Mutating a nanobody against a MoaD/ThiS family protein

The target was a MoaD/ThiS family protein from Sphingomonadaceae.

Target sequence: MTEVQIELCGRLADQLGRQISAVVPDRGLAVEGLLATLSTTFPPLEVPIASGRIKVCVNDEIVSQDYVVQPQDEVALFPPVSGG

Starting nanobody, numbered sequentially rather than by an antibody scheme: QVQLVESGGGSVQPGESLRLSCQASGRTFGKLAMAWYRQAPGKQRELVARISTDDYKIYGDSAWGRFTISRDNTRNTVYLQMTSLNVEDTAVYYCNGLLIIDEDDTRYYRYWGRGTQVTVSS

The two are predicted to dock like this:
């Protein structure tokens, strides 16, 4: 298990700051599992994640929910409206 | 006003399957992001699965690969198909709906069902 730093962009950072962390197994964790964990761990993320419009960027590329995040990956979350 | 009613819970043995249903009242079901949560005794409530209005689905780690969320907008119903159940899946399962009003996800209404018990024991 490795703690991964996750950048929050735009208004997602308003209540939580620009960076949060989540634990990712050494074998990896699918984006959808990461989002489910984040929505439970950080209440301000529940609704943005529920809308299905949040974008997940891994190593500067937008990825789908099936993408498997690795412990060394750079992860960022973007809100439905362009980040600010 | 939306009301959510769960059904399909019960007692099963490890390895068996159950299908949970949640029927929503009112005319807004097609605008609801739906989810299943669960809470086991002594544990915090956790997200099991979520489905957006556009059929975008996410699964919690404990459910991934074993459970399937789906929705039928003509029947105002969301489903959770659970397979390969084990004792750790024993919990009250809650239906959740989020009516998200605006495009930036800042205005919303949240609805909860009363829950349905799932018990897995040998």
């Amino acid at each position: 298990m490795t703690e991964v730093q996750i950048e929050l962009c735009g208004r997602l950072a308003d209540q939580l700051g620009r960076q949060i962390s989540a634990v990712v197994p050494d074998r990896g964790l699918a984006v959808e599992g990461l989002l489910a964990t984040l929505s439970t761990t950080f209440p301000p993320l529940e609704v943005p994640i529920a809308s299905g419009r949040i974008k997940v960027c891994v190593n500067d590329e937008i990825v789908s929910q099936d993408y498997v995040v690795q412990p060394q990956d750079e992860v960022a979350l973007f809100p439905p409206v362009s980040g600010g | 006003q939306v009301q959510l009613v769960e059904s399909g819970g019960g007692s099963v043995q490890p390895g068996e399957s159950l299908r949970l249903s949640c029927q929503a009242s009112g005319r807004t079901f097609g605008k609801l992001a739906m989810a299943w949560y669960r809470q086991a005794p002594g544990k915090q409530r956790e997200l099991v699965a979520r489905i957006s209005t556009d059929d975008y689905k996410i699964y919690g780690d404990s459910a991934w690969g074993r459970f399937t969320i789906s929705r039928d907008n003509t029947r105002n119903t969301v489903y959770l198909q659970m397979t390969s159940l084990n004792v750790e899946d024993t919990a009250v399962y809650y239906c959740n709906g989020l009516l998200i009003i605006d495009e930036d996800d800042t205005r919303y209404y949240r609805y909860w069902g009363r829950g349905t018990q799932v018990t897995v024991s040998s």

All structures and effects described here were computed from predicted models of the interface, and none was measured.

1. The first mutant was S52R+Y59W, both in the binder's CDR2. S52 had only grazed target A50, S51 and G52, while Y59 made a backbone hydrogen bond to target E32. Predicted affinity fell relative to the starting design, which remained the baseline. The mutant could not be placed reliably on the target, so there were no new contacts to inspect. Both mutations added bulk and may have crowded the interface, but their effects could not be separated.

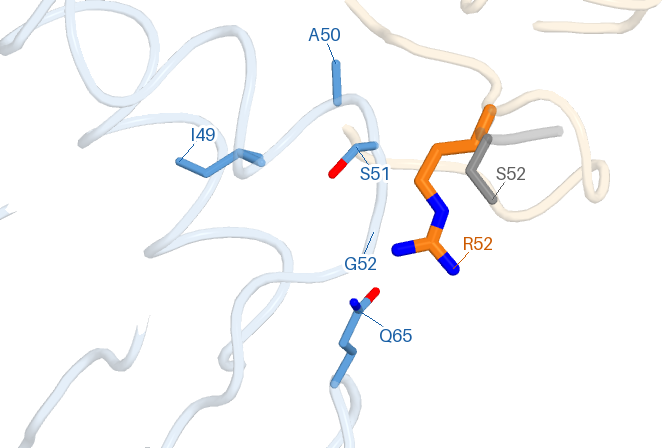
S52R near target A50, S51 and G52, with the old side chain in gray, the new one in orange and target residues in blue. These views use one predicted model apiece and draw its polar contacts as dashes; the text goes by what most predictions agree on, which may be fewer bonds.

2. R50T+Y56L changed two other CDR2 residues. R50 had formed a salt bridge with target E46 and rested on target A50, and Y56 lay against target G52 and Q65. The pair ranked lower and was dropped. No dependable binding pose emerged. Shortening both side chains plausibly removed packing as well as a charge pair, though either mutation could have been responsible.

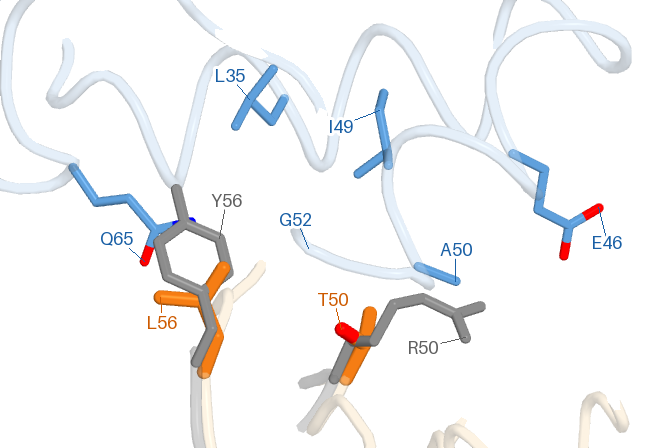
R50T+Y56L, shown with target E46, A50, G52 and Q65.

3. T106L replaced a CDR3 threonine that only just reached target R11. The modelled interaction got stronger, and this mutant became the baseline. L106 packed against V47 on a target helix. Elsewhere, binder Y56 gained a hydrogen bond to target Q65, binder D61 gained a salt bridge with target R27, and binder E103 traded its backbone hydrogen bond to target R53 for a salt bridge. Binder D105 lost its contacts with target P48 and S51. The longer side chain probably reached surface that threonine could not, although the wider rearrangement may also have contributed.

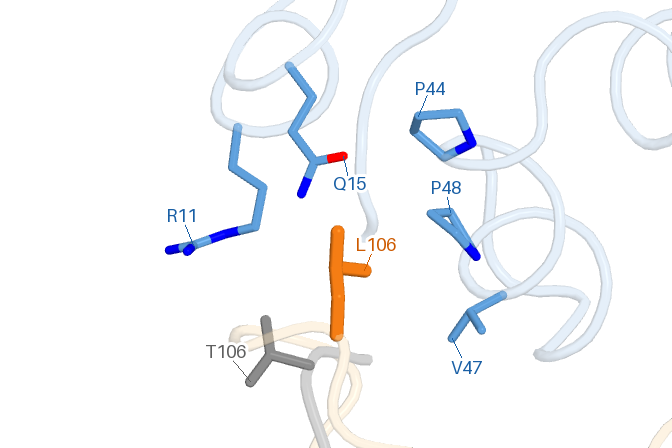
T106L among target R11, Q15, P44, V47 and P48.

4. I100F put an aromatic ring in CDR3, where isoleucine had leaned on target V47. It was predicted to bind far worse than the baseline. F100 touched target V47 and S51, and binder D105 picked up a salt bridge with target R11. However, binder L47, K57 and I58 lost contacts with target A36, Q65 and E32, respectively. This suggested that fitting the ring shifted the nanobody and loosened its framework and CDR2 contacts.

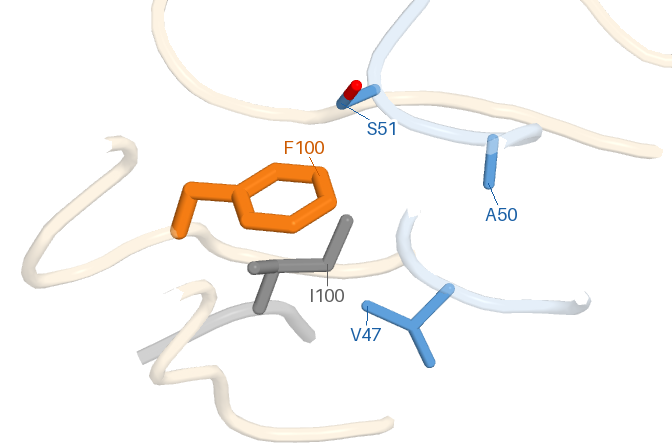
I100F beside target V47, A50 and S51.

5. L98F enlarged a CDR3 leucine that sat against target E46. The mutant came out behind in the prediction, so leucine stayed. F98 kept that contact and added one with target V47, with no changes elsewhere. The contacts did not explain the drop, but they showed that touching more of the target was no guarantee of a gain.

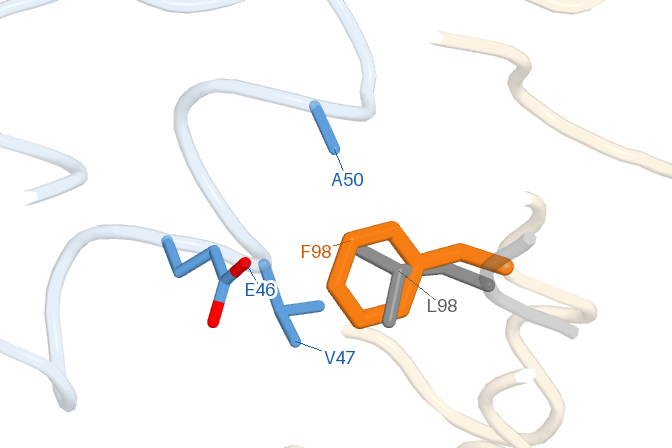
L98F next to target E46, V47 and A50.

6. In CDR1, A33M lengthened an alanine that made only glancing contact with target A50. Predicted affinity was essentially unchanged, and the mutation was not carried forward. M33 packed against target A50 and S51, as did binder Y56, while binder L47 reached target T40. There seemed to be room for methionine, but the cost of ordering its flexible side chain may have offset the extra packing.

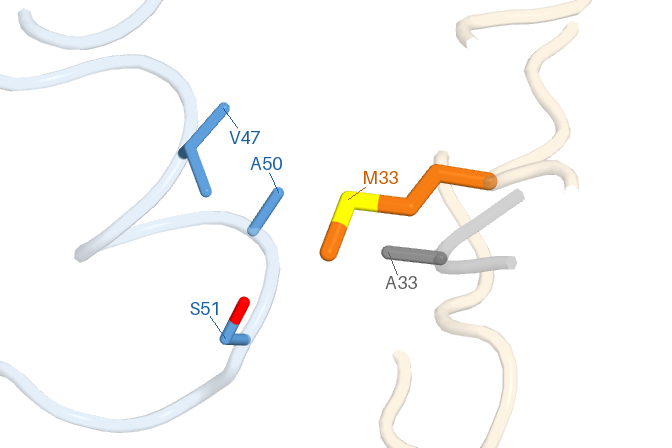
A33M with target V47, A50 and S51.

7. I58R introduced a positive charge in CDR2, where isoleucine had nestled against target E32 and L35. It ranked far lower and was discarded. The prediction gave no trustworthy pose. An arginine near a glutamate can look attractive, but isoleucine had probably been using the nonpolar stem of target E32 together with target L35, a surface poorly suited to a long, charged side chain.

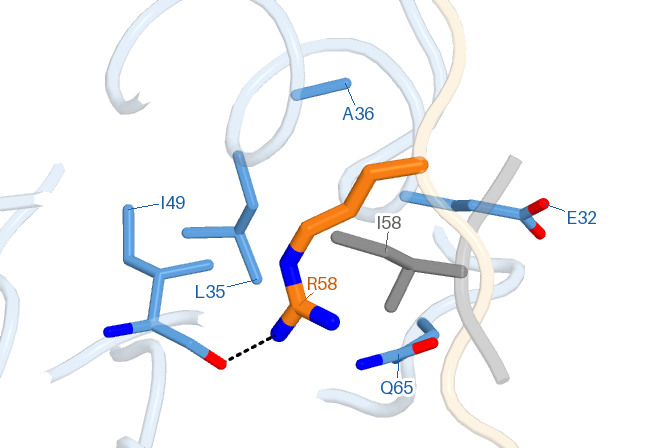
I58R facing target E32, L35 and A36.

8. I58F swapped the same isoleucine, with its packing against target E32 and L35, for a larger hydrophobic residue. The modelled interaction became much weaker, leaving the baseline as it was. Again the complex had no reliable arrangement. Hydrophobicity alone was apparently insufficient here, and the size and shape of isoleucine likely mattered too.

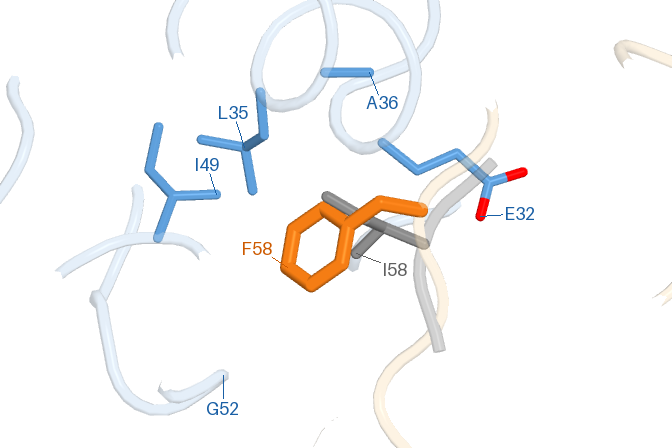
I58F alongside target E32, L35, A36 and I49.

9. N96K+E103Q made CDR3 more positive. N96 had no consistent contact with the target, whereas E103 formed a salt bridge with target R53. Predicted affinity fell sharply, and neither mutation was kept. No convincing pose was found. Neutralizing E103 would remove its charge pairing, and lysine at 96 might disturb the base of the loop, but this mutant could not distinguish those explanations.

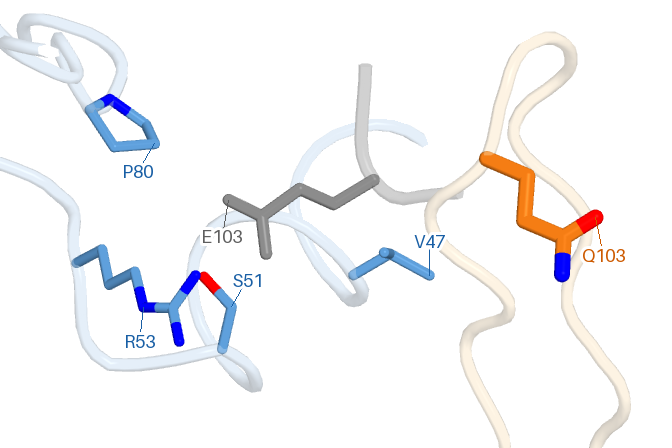
E103Q, with the mutant laid onto the earlier design's pose, near target S51, R53 and P80.

10. I58L+L106D altered both CDR2 and CDR3. I58 had contacted target E32 and L35, and L106 had rested on target V47. The combination came out far behind the baseline in the prediction. L58 still touched the same residues, and D106 formed a salt bridge with target R11 and a hydrogen bond to target Q15, while binder W64 lost its packing against target A30. The new polar contacts may not have repaid the cost of taking aspartate out of water, or leucine's different branching may have fitted poorly at 58.

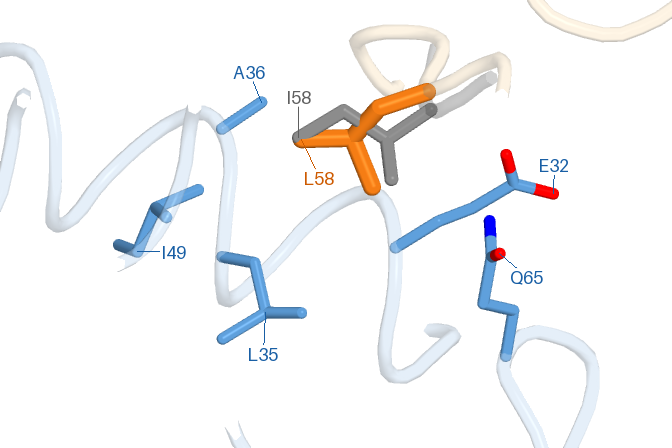
I58L against target E32, L35 and A36.

11. S52F+I100L replaced a serine at the edge of target A50 and S51 and an isoleucine lying on target V47. This mutant was predicted to bind much worse and was set aside. Its position on the target was uncertain. As in mutant 1, a large residue at 52 may have lacked room, but the reshaped side chain at 100 was an equally possible cause.

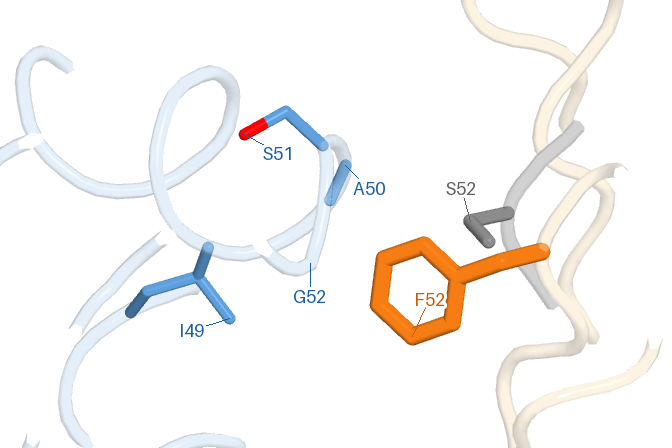
S52F close to target I49, A50, S51 and G52.

12. R50G removed the CDR2 side chain that paired with target E46 and lay across target A50. The mutant ranked far lower, so arginine was retained. G50 made no persistent contact with the target, and nothing was gained elsewhere. Losing packing and charge together was the likely cause, and glycine may also have made the supporting strand less rigid.

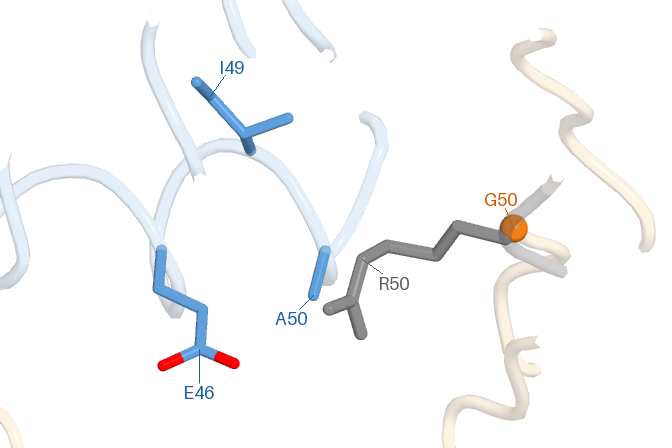
R50G opposite target E46, I49 and A50.

13. Y59A+D104Y removed a tyrosine from CDR2 and added one to CDR3. Y59 had packed against target E32 and made a backbone hydrogen bond to it, and D104 had formed a salt bridge with target R11. Predicted affinity rose, and both mutations joined T106L in the baseline. A59 kept the backbone bond and added a backbone-to-backbone one with target G33. Y104 spread over target R11, P80, V81 and S82, with a backbone hydrogen bond to R11 and hydrogen bonds to the backbones of V81 and S82. Binder Y56 lost its hydrogen bond to target Q65. The new ring may have supplied useful surface, and alanine may have let CDR2 settle closer, but neither mutation was tested alone.

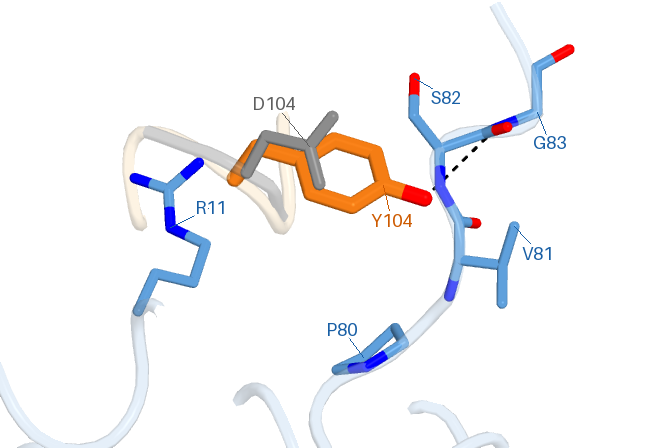
D104Y amid target R11, P80, V81 and S82.

14. Y56R exchanged the CDR2 ring that covered target G52 and Q65 for a flexible, charged side chain. The modelled interaction weakened, and tyrosine stayed. R56 packed against target G52 and hydrogen bonded to its backbone but no longer contacted target Q65. Binder D105 gained a salt bridge with target R11. Glycine leaves the backbone exposed, and a flat ring probably covered that patch better than arginine did.

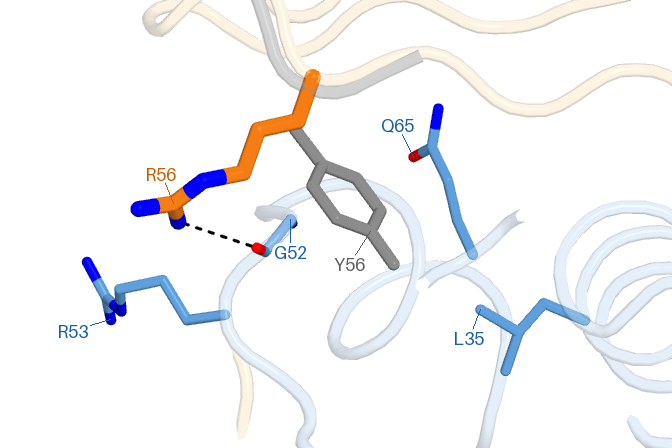
Y56R by target G52, R53 and Q65.

15. L98G+E103K changed two CDR3 positions. L98 had lightly brushed target E46 and A50, while E103 had a salt bridge with target R53, a hydrogen bond to target S51 and packing against target P80. The prediction put this mutant far behind the baseline. It yielded no credible pose. Lysine would be expected to repel target R53, in keeping with the possible need for an acid in mutant 9, though glycine at 98 could also have loosened the loop.

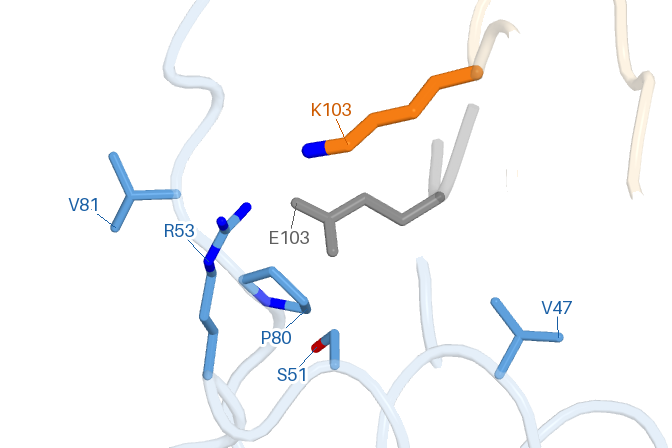
E103K, with the mutant superimposed on the earlier design's pose, beside target S51, R53 and P80.

16. L106E placed an acid where leucine, in this baseline, only skimmed target Q15, V47 and P48. It ranked about level, and leucine was kept. E106 made just a marginal contact with target Q15. The position appeared fairly exposed by this stage, so a long polar side chain could serve about as well as a hydrophobic one.

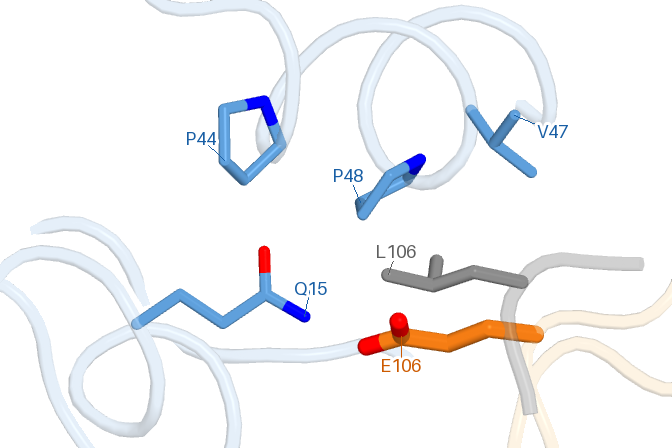
L106E with target Q15, P44, V47 and P48.

17. I58E+I100T made two isoleucine positions polar. I58 had lain against target E32, L35 and A36, and I100 against target V47, A50 and S51. Predicted affinity dropped steeply, and the baseline stood. The mutant had no well-defined pose. Glutamate at 58 would face the like charge of target E32, and threonine at 100 would offer less nonpolar surface, so either or both could have hurt.

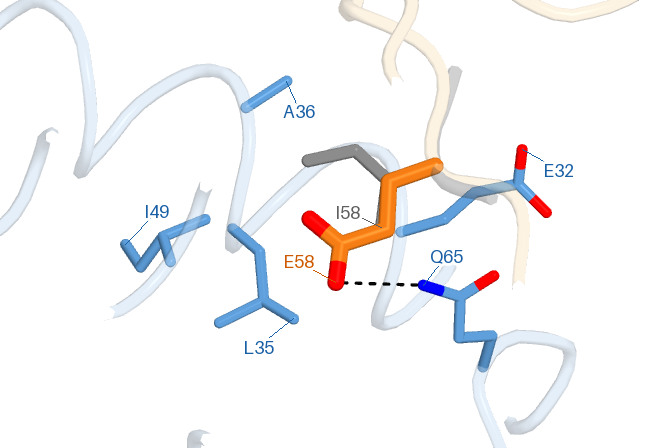
I58E near target E32, L35 and A36.

18. Y108P put proline in place of a CDR3 tyrosine that leaned on target V47. This mutant was predicted to bind better and became the baseline. P108 kept the contact with target V47, and binder L47, E103 and L106 gained packing with target T40, S51 and Q15, respectively. Meanwhile, binder R50 lost its salt bridge with target E46, and binder I100 came away from target V47 and S51. With such mixed changes, the contacts alone did not explain the gain. Proline restricts the backbone and may have held CDR3 in a favorable shape.

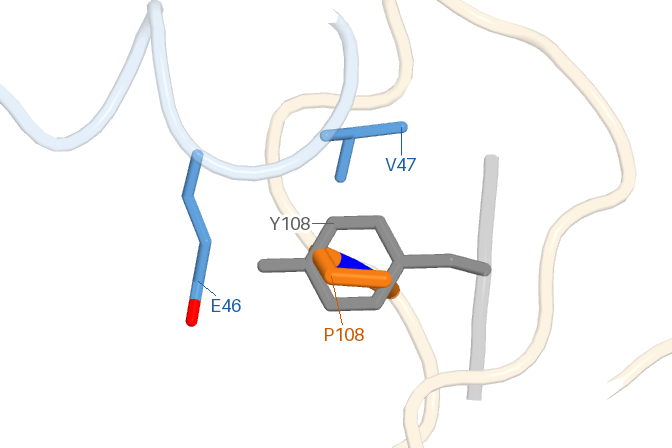
Y108P next to target E46 and V47.

19. Y56L, this time on its own, replaced the tyrosine resting on target G52 and Q65. The mutant ranked lower and was not adopted. L56 still touched both residues, and binder R50 regained its salt bridge with target E46. However, binder A59 lost its backbone hydrogen bond to target E32, and binder D61 lost its packing against target L29. Together with mutant 14, this suggested that the aromatic ring helped seat the neighboring stretch of the binder.

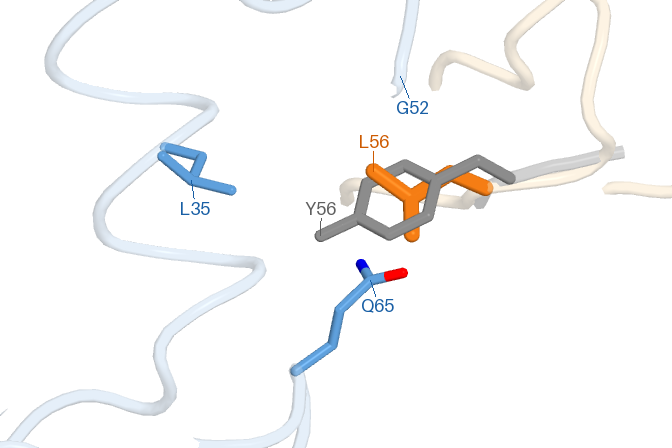
Y56L beside target L35, G52 and Q65.

The best design overall was mutant 18, which carried Y59A+D104Y+T106L+Y108P. It ranked far higher than the starting nanobody, and its interface was predicted with confidence.

Final sequence: QVQLVESGGGSVQPGESLRLSCQASGRTFGKLAMAWYRQAPGKQRELVARISTDDYKIAGDSAWGRFTISRDNTRNTVYLQMTSLNVEDTAVYYCNGLLIIDEYDLRPYRYWGRGTQVTVSS

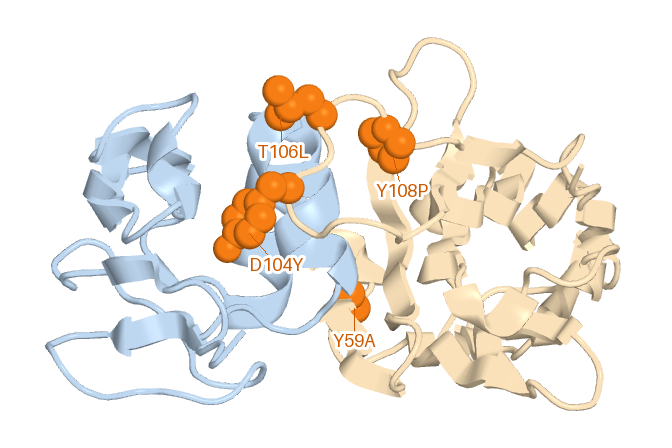
The whole final complex, with the target in pale blue, the binder in pale orange and side chains that differ from the start as orange spheres.

For this target, the predictions favored a closely fitted CDR2. That meant isoleucine at binder position 58 against target E32, L35 and A36, and tyrosine at 56 over target G52 and Q65. Arginine was preferred at 50, where it packed against target A50, although its salt bridge proved dispensable. Alanine sufficed at 59, since the hydrogen bond to target E32 came from the backbone. Framework residues extended this surface, with binder L47 on target A36 and T40, binder D61 paired with target R27, and binder W64 on target A30 and E32.

In CDR3, the favored design kept binder E103 opposite target R53 and binder R110, which was never mutated, opposite target E46. It had tyrosine at 104, which ended up against target R11 and P79, and proline at 108 on target V47. Position 106 appeared to suit a side chain longer than threonine, with leucine finishing against target Q15 and P44.

The predictions argued against replacing binder I58, stripping the side chain from 50, removing the ring at 56, or putting phenylalanine at 98 or 100. Bulky residues at 52 and loss of the acid at 103 also looked unfavorable, although that evidence came only from double mutants. Additional contacts often brought no predicted benefit, so a new one is best weighed against what happens across the rest of the interface.